# Changing a minibinder against a VLRF1 release factor domain

The target is the Actinobacteria/chloroflexi VLRF1 release factor domain-containing protein from Micrococcaceae.

Target sequence: MAEPRTVLVSGERLAGWLERFAQRNGGYTIDAGSPGGALTLNASNGCRAVLVPPLPPAQEAAGAPSVEALTAAAGEPRAVALILVRRGGYSVGVARNGRLLASKTGTRYVQSRTAAGGWSQQRFARRRANQASSLVQAAAEHASAVFSAHPIDCVQLGGDRTLALEVLAHPALTQYAHLPRLPFTAVPDPRLAVLERAAAEAMSVRITITDPPEAAAG

Starting minibinder: QDYFFLDGDYERQLAEFIRLYQALGYSNREAYWNFQQIPDDDEFRIIFRLLIREYRERHRRDDDD

A model of the two together, with the target as the first chain:
Amino acid sequence: MAEPRTVLVSGERLAGWLERFAQRNGGYTIDAGSPGGALTLNASNGCRAVLVPPLPPAQEAAGAPSVEALTAAAGEPRAVALILVRRGGYSVGVARNGRLLASKTGTRYVQSRTAAGGWSQQRFARRRANQASSLVQAAAEHASAVFSAHPIDCVQLGGDRTLALEVLAHPALTQYAHLPRLPFTAVPDPRLAVLERAAAEAMSVRITITDPPEAAAG
Amino acid sequence: QDYFFLDGDYERQLAEFIRLYQALGYSNREAYWNFQQIPDDDEFRIIFRLLIREYRERHRRDDDD
């Protein structure tokens, strides 16, 4: 059964991706786009691809959507504020042109295993609840410090959606809550490497590919 | 269109979201884009409240330098 799948392709790699898509699927035509500057490709074998820019273009290009307009949108040197949060820790940073300009990664609490004897389950449970509140506070304060040194154009949240939203909603980040949002990204525990990958992919074109029903049966 | 996760006031809430976001200096297109990033009513209410706070904060400081 064919299910749509999504890949992320940087603006600089988009032309190559299109060439391979055409070769794999027998060529394609471009339909009039969806809202937001998206392109819809209909391949000769019935495969369909929808290419969506990371953010709406600052100005709608005259005429039909084009590969050039999509590449330009993905290549805009936007400063992206990244907020990646899970229960085990956080990474916050500013990215531009696929590179981190500044970052802070942290854990809220390093739990040690309770030795036999001295500590109770209630103390352990209370510490975990305090860790969650402290995690959001620490992430928001560090995000504020990191973001304030840069002009910020947009925000991406990732990890645990509830925790990441709590960080963005924190009073220290009020000035960023109105900024355009990149699509949420589900990431594993946000260590520095995860943040670097998110920074590299933040301004990517999102491509959703649907194979024709007959191909899906194989 | 995936905007049916809001309560029966969906059209009013969407219109107010767009209007508020435009008052903050964004185009109708940008406002609609940000609305699309919100997956459910709970997150919408949080974000909408934050936008209202930002708007009020800007107008409380009309004479900022």

All structures and outcomes described here come from computation, not from measurements of affinity.

1. The first variant combines L24H and W33M. Binder L24 only grazes target H178, while W33 lies against target V52, P54, L55 and P56 and hydrogen-bonds to the R181 backbone. According to the prediction, the variant binds far worse than the parent sequence, meaning the best design so far, and is dropped. It cannot be placed reliably on the target. Losing tryptophan's broad ring and NH donor is a plausible cause, but L24H may contribute.

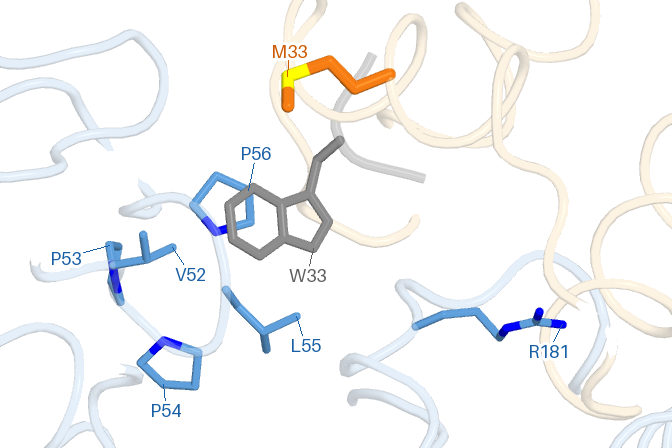
W33M overlaid on the parent's pose, with the old side chain gray, the new one orange, and target residues including V52, P54, L55, P56 and R181 blue. In every panel, a dashed line is a polar contact in that particular model; only those that persist from model to model count as bonds in the text.

2. D42G removes an acidic side chain in binder helix 3 that has no lasting contact with the target. Relative to the parent sequence, D42G is predicted to bind about the same, and it is not kept. Glycine makes no steady contact either, suggesting that the aspartate contributes little.

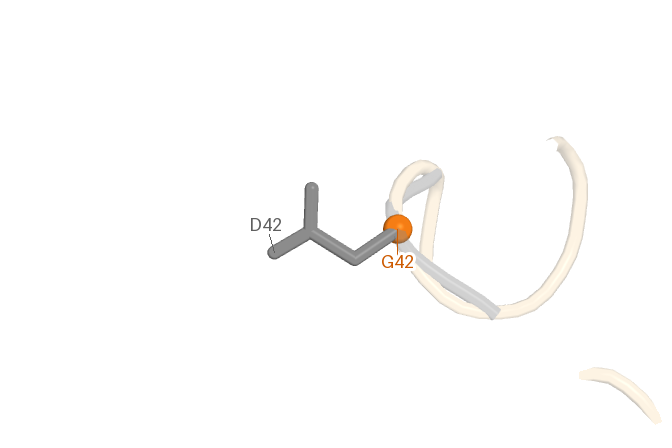
D42G, with no target residue near enough to show.

3. Y10R and L50F come together. Binder Y10, in helix 1, does not engage the target, while L50, in helix 3, rests on target A169 and A177. The pair improves predicted binding and enters the parent sequence. R10 remains unengaged, but F50 also reaches target L168, L173 and T174. Elsewhere, binder R29 and N34 gain hydrogen bonds to the target backbone, while Y26, R29 and W33 lose some packing. These adjustments may help, though neither replacement can be credited alone.

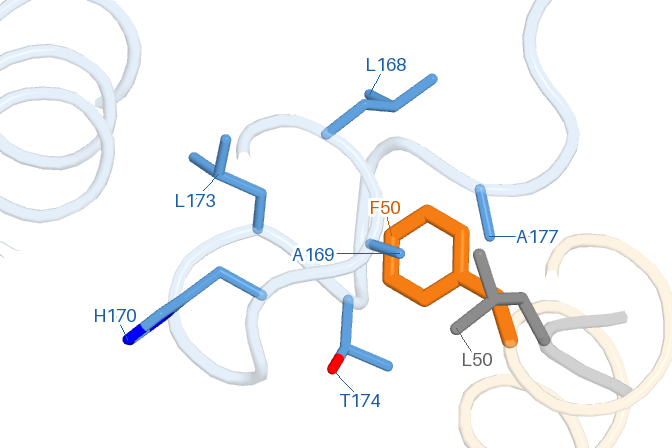
L50F beside target L168, A169, L173, T174 and A177.

4. R29A shortens a binder helix 2 arginine that forms a salt bridge with target E60, touches Q59 and hydrogen-bonds to the P57 backbone. In the model, R29A appears to impair binding greatly, so arginine stays. Alanine only brushes target P56 and E60. Binder N34 and Q37 lose hydrogen bonds to the target backbone, although Y26 and W33 regain some packing. In this parent sequence, the cost may come from that wider rearrangement as much as from the missing charge pair.

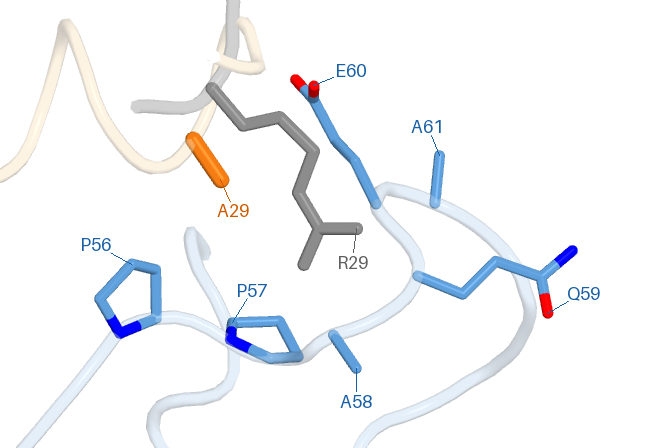
R29A beside the target stretch from P56 to A61, including E60.

5. Q37E puts a charge in binder helix 2. The glutamine lies against target R181 and hydrogen-bonds to its backbone, while its own backbone bonds to target R161. The computed effect is strongly unfavorable for binding, and the parent sequence stands. No dependable binding arrangement emerges. Glutamate might seem suited to nearby arginines, but it lacks the amide NH2 that can donate to a backbone carbonyl, which probably matters more here.

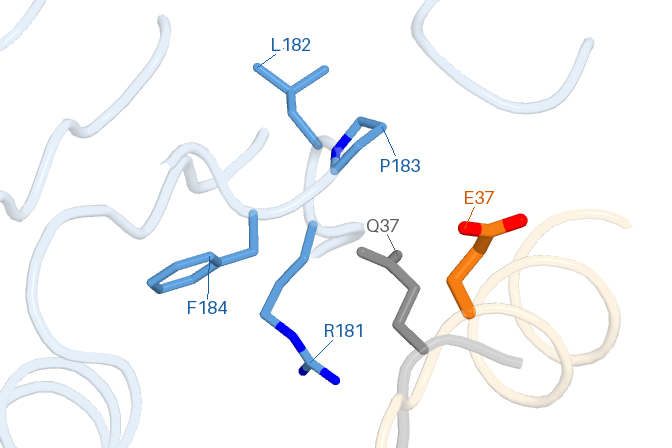
Q37E overlaid on the parent's pose, with target R181, L182, P183 and F184.

6. F50W and E54N both alter binder helix 3. F50 contacts target L168, A169, L173, T174 and A177. Binder E54 touches target T174, A177 and H178, hydrogen-bonding to the histidine's side chain and backbone. With both replacements, the complex is expected to be far less stable, and neither is kept. W50 bonds to the target A169 backbone but loses L173 and T174, while N54 touches only T174. Binder N34, Q37 and R53 also lose contacts. The bulkier ring may displace the helix, but its effect cannot be separated from that of E54N.

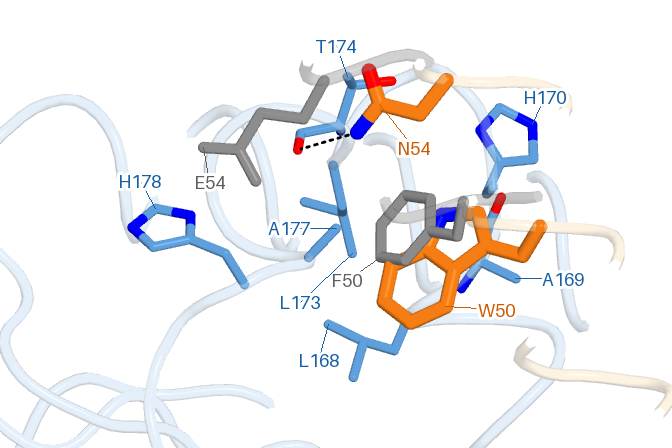
F50W and E54N with target residues including L168, A169, T174, A177 and H178.

7. F44Y adds a hydroxyl to a ring in binder helix 3 that has no persistent target contact. The modelled variant binds better than the parent sequence and takes its place. Tyrosine makes no steady contact either, so the interface contacts do not explain the gain.

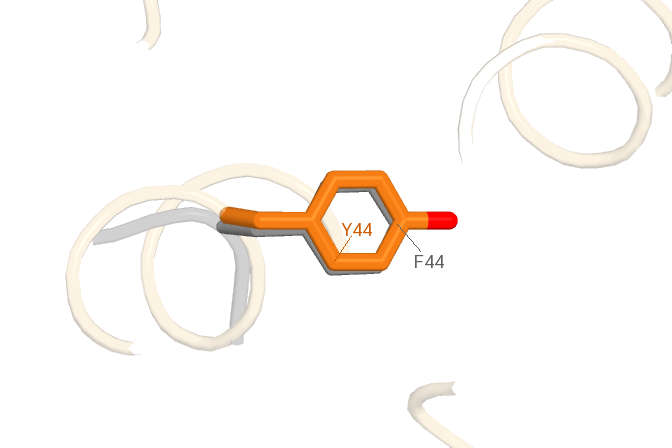
F44Y, with no target residue within drawing range.

8. E54L replaces the binder glutamate that sits against target T174, Q175, A177 and H178 and hydrogen-bonds to H178. Predicted binding is about the same as for the parent sequence, which keeps E54. Leucine gives up those bonds but still touches target T174, A177 and H178. Binder N34 gains a hydrogen bond to target R181 as Q37 loses one. Covering this patch may matter more than bonding to it.

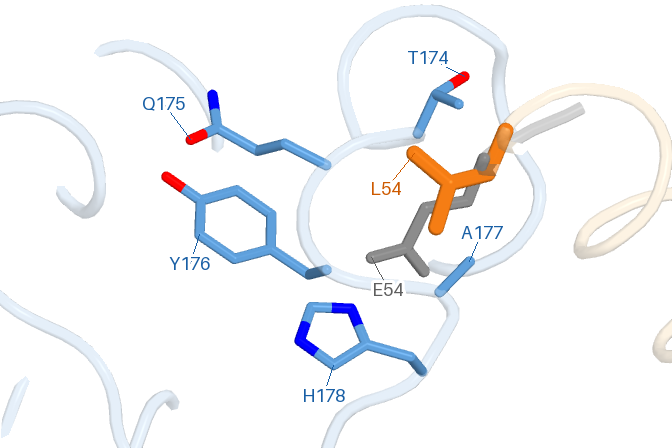
E54L beside target T174 through H178.

9. Q37I puts a branched, nonpolar side chain in place of the binder glutamine that contacts target R161 and R181. It sharply weakens predicted binding and is discarded. The model finds no convincing placement for the binder. Like glutamate, isoleucine has no side-chain donor, which supports the inference that the target R181 backbone needs one here.

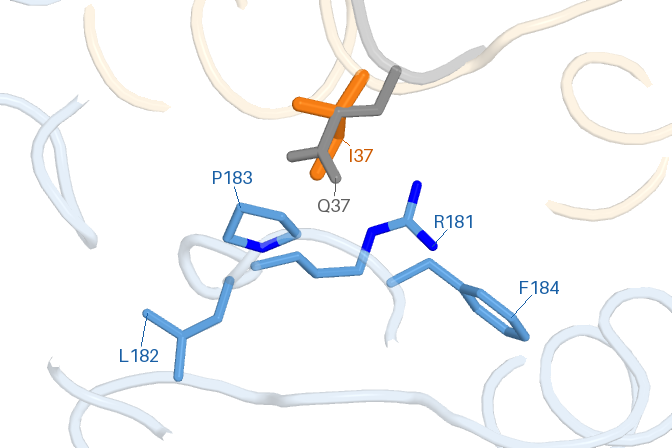
Q37I with target R181, L182, P183 and F184.

10. Y21F removes the hydroxyl from a binder helix 1 tyrosine that leans on target H178 and hydrogen-bonds to its backbone. The replacement appears to impair modelled binding severely, so tyrosine stays. The binder's position on the target becomes uncertain. Because the ring is preserved, the hydroxyl's hydrogen bond is the likely missing piece.

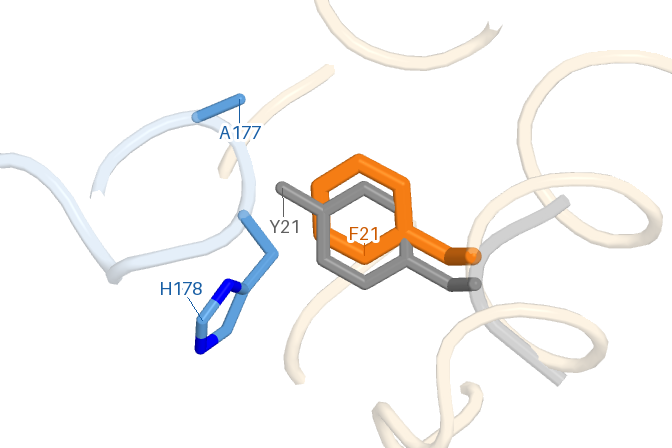
Y21F overlaid on the parent's pose, next to target A177 and H178.

11. E30L changes a binder helix 2 glutamate with no stable target contact. The predicted effect is favorable for binding, and L30 joins the parent sequence. Leucine now rests against target P180. Proline's ring offers a nonpolar surface, which probably suits a hydrocarbon side chain better than a carboxylate that prefers water.

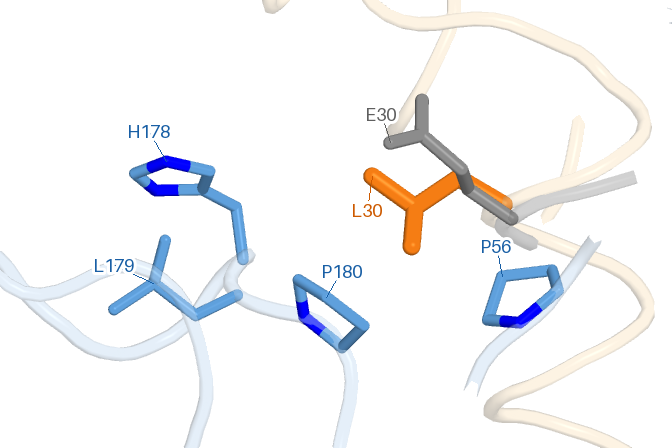
E30L with target P56, H178, L179 and P180.

12. F50A removes the binder ring that spans target L168, A169, L173, T174 and A177. Once the binder acquires F50A, the complex is expected to be more stable, and the replacement is carried forward. Alanine touches only target A169. Binder I46 gains contact with target E166, while binder E54 loses target A177. A small side chain may let helix 3 settle more comfortably, so wider contact at one position need not mean a better overall fit.

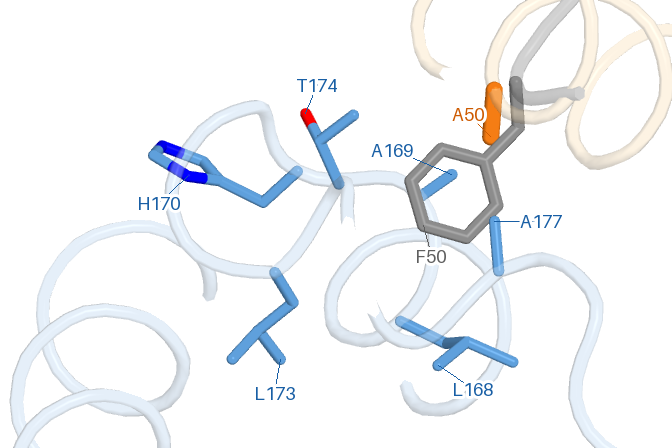
F50A beside target L168, A169, L173, T174 and A177.

13. This variant pairs Q1M with R29A. Q1, at the binder's N-terminus, skims target P35, and binder R29 forms its salt bridge with target E60. According to the prediction, the variant binds far worse than the parent sequence, which is retained. There is no trustworthy model of its contacts. The earlier R29A result makes the lost arginine a suspect, but this pair does not isolate it.

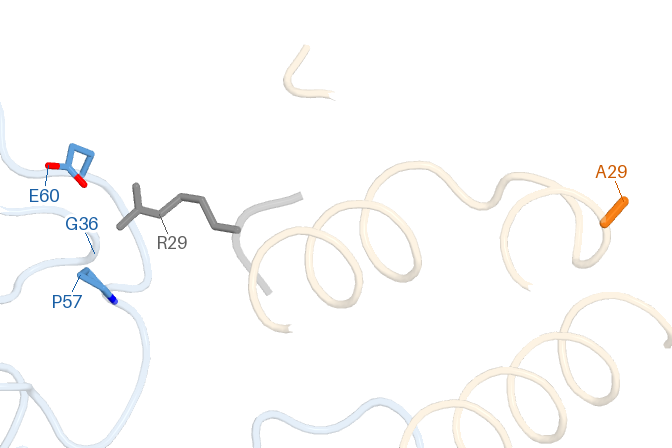
R29A overlaid on the parent's pose, with target G36, P57 and E60.

14. N34L swaps an amide in binder helix 2 for a hydrocarbon of similar size. The asparagine hydrogen-bonds to the backbone of target H178, L179 and R181 and lies against P180 and R181. Relative to the parent sequence, N34L is predicted to bind far worse, and it is dropped. Leucine keeps the packing but none of the hydrogen bonds, and binder Q37 and E57 lose packing against target R181 and T174, respectively. This loop's backbone seems to need a polar partner.

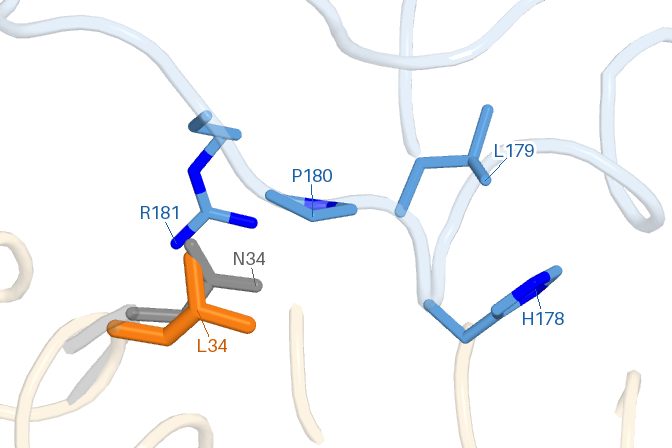
N34L against target H178, L179, P180 and R181.

15. R29A now comes with D64A. Binder R29 pairs with target E60, while D64, at the end of binder helix 3, has no regular target contact. Together they have little effect on predicted binding, and the parent sequence is unchanged. Neither alanine engages the target, so the salt bridge is dispensable in this variant. Removing a negative charge along with a positive one might compensate, but the contacts do not show why this R29A variant differs from the others.

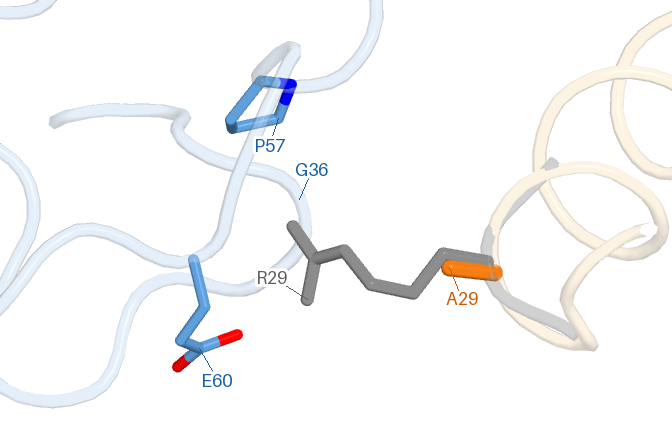
R29A with target G36, P57 and E60.

16. E54L returns in a parent sequence that now carries L30 and A50. Here binder E54 touches target T174, Q175 and H178 and hydrogen-bonds to H178. The replacement appears to leave computed binding about the same and is not adopted. Leucine stays against target T174 and H178, again suggesting that nonpolar contact can stand in for the glutamate's bonds.

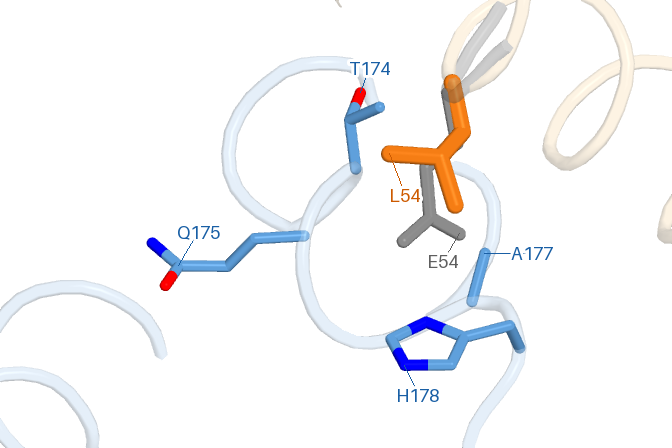
E54L with target T174, Q175, A177 and H178.

17. Q1M alone replaces the binder's terminal glutamine, which lightly contacts target P35. The predicted effect is roughly neutral for binding, and Q1 stays. Methionine finds no lasting partner. The large loss in variant 13 therefore probably reflects R29A or the combination, rather than Q1M by itself.

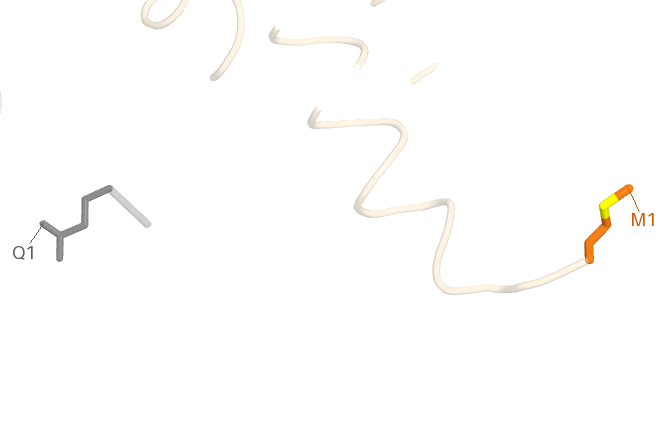
Q1M with the old binder overlaid on the new pose and no target residue close enough to show.

The best design overall is variant 12, which differs from the start by Y10R, E30L, F44Y and L50A. It is predicted to bind far better than the starting minibinder, with a confidently modelled interface.

Final sequence: QDYFFLDGDRERQLAEFIRLYQALGYSNRLAYWNFQQIPDDDEYRIIFRALIREYRERHRRDDDD

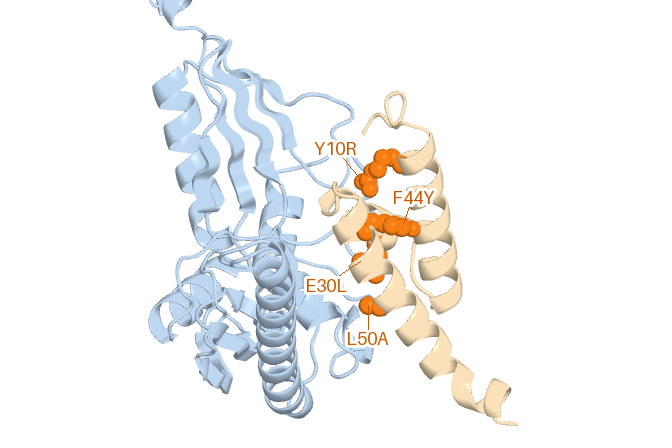
The final complex, with the target pale blue, the binder pale orange and side chains that differ from the start as orange spheres.

The predictions favor a binder that offers hydrogen bonds to the backbone of the target loop from H178 to R181. Binder Y21, N34 and Q37 do this with a hydroxyl or an amide, and every replacement tried at those positions carries a large predicted cost. Binder W33 bonds to the same loop while covering target P54 to P56, and it seems worth keeping, although it is changed only alongside L24H.

Around that polar core, the predictions favor modest nonpolar side chains: leucine at binder position 30 against target P180, and alanine rather than phenylalanine at 50 against target A169. Binder position 54 accepts glutamate or leucine, both of which reach target H178, and tyrosine is preferred at 44 for reasons the contacts do not reveal. Binder E43 pairs with target R161, and binder I46 and I47 cover target L165, though no variant tests them.

The changes to avoid, by these predictions, are removing the hydrogen-bond donors at binder positions 21, 34 and 37, and combining tryptophan at 50 with asparagine at 54. Arginine remains the safer choice at binder position 29, opposite target E60, since its loss is tolerated only in the variant that also carries D64A.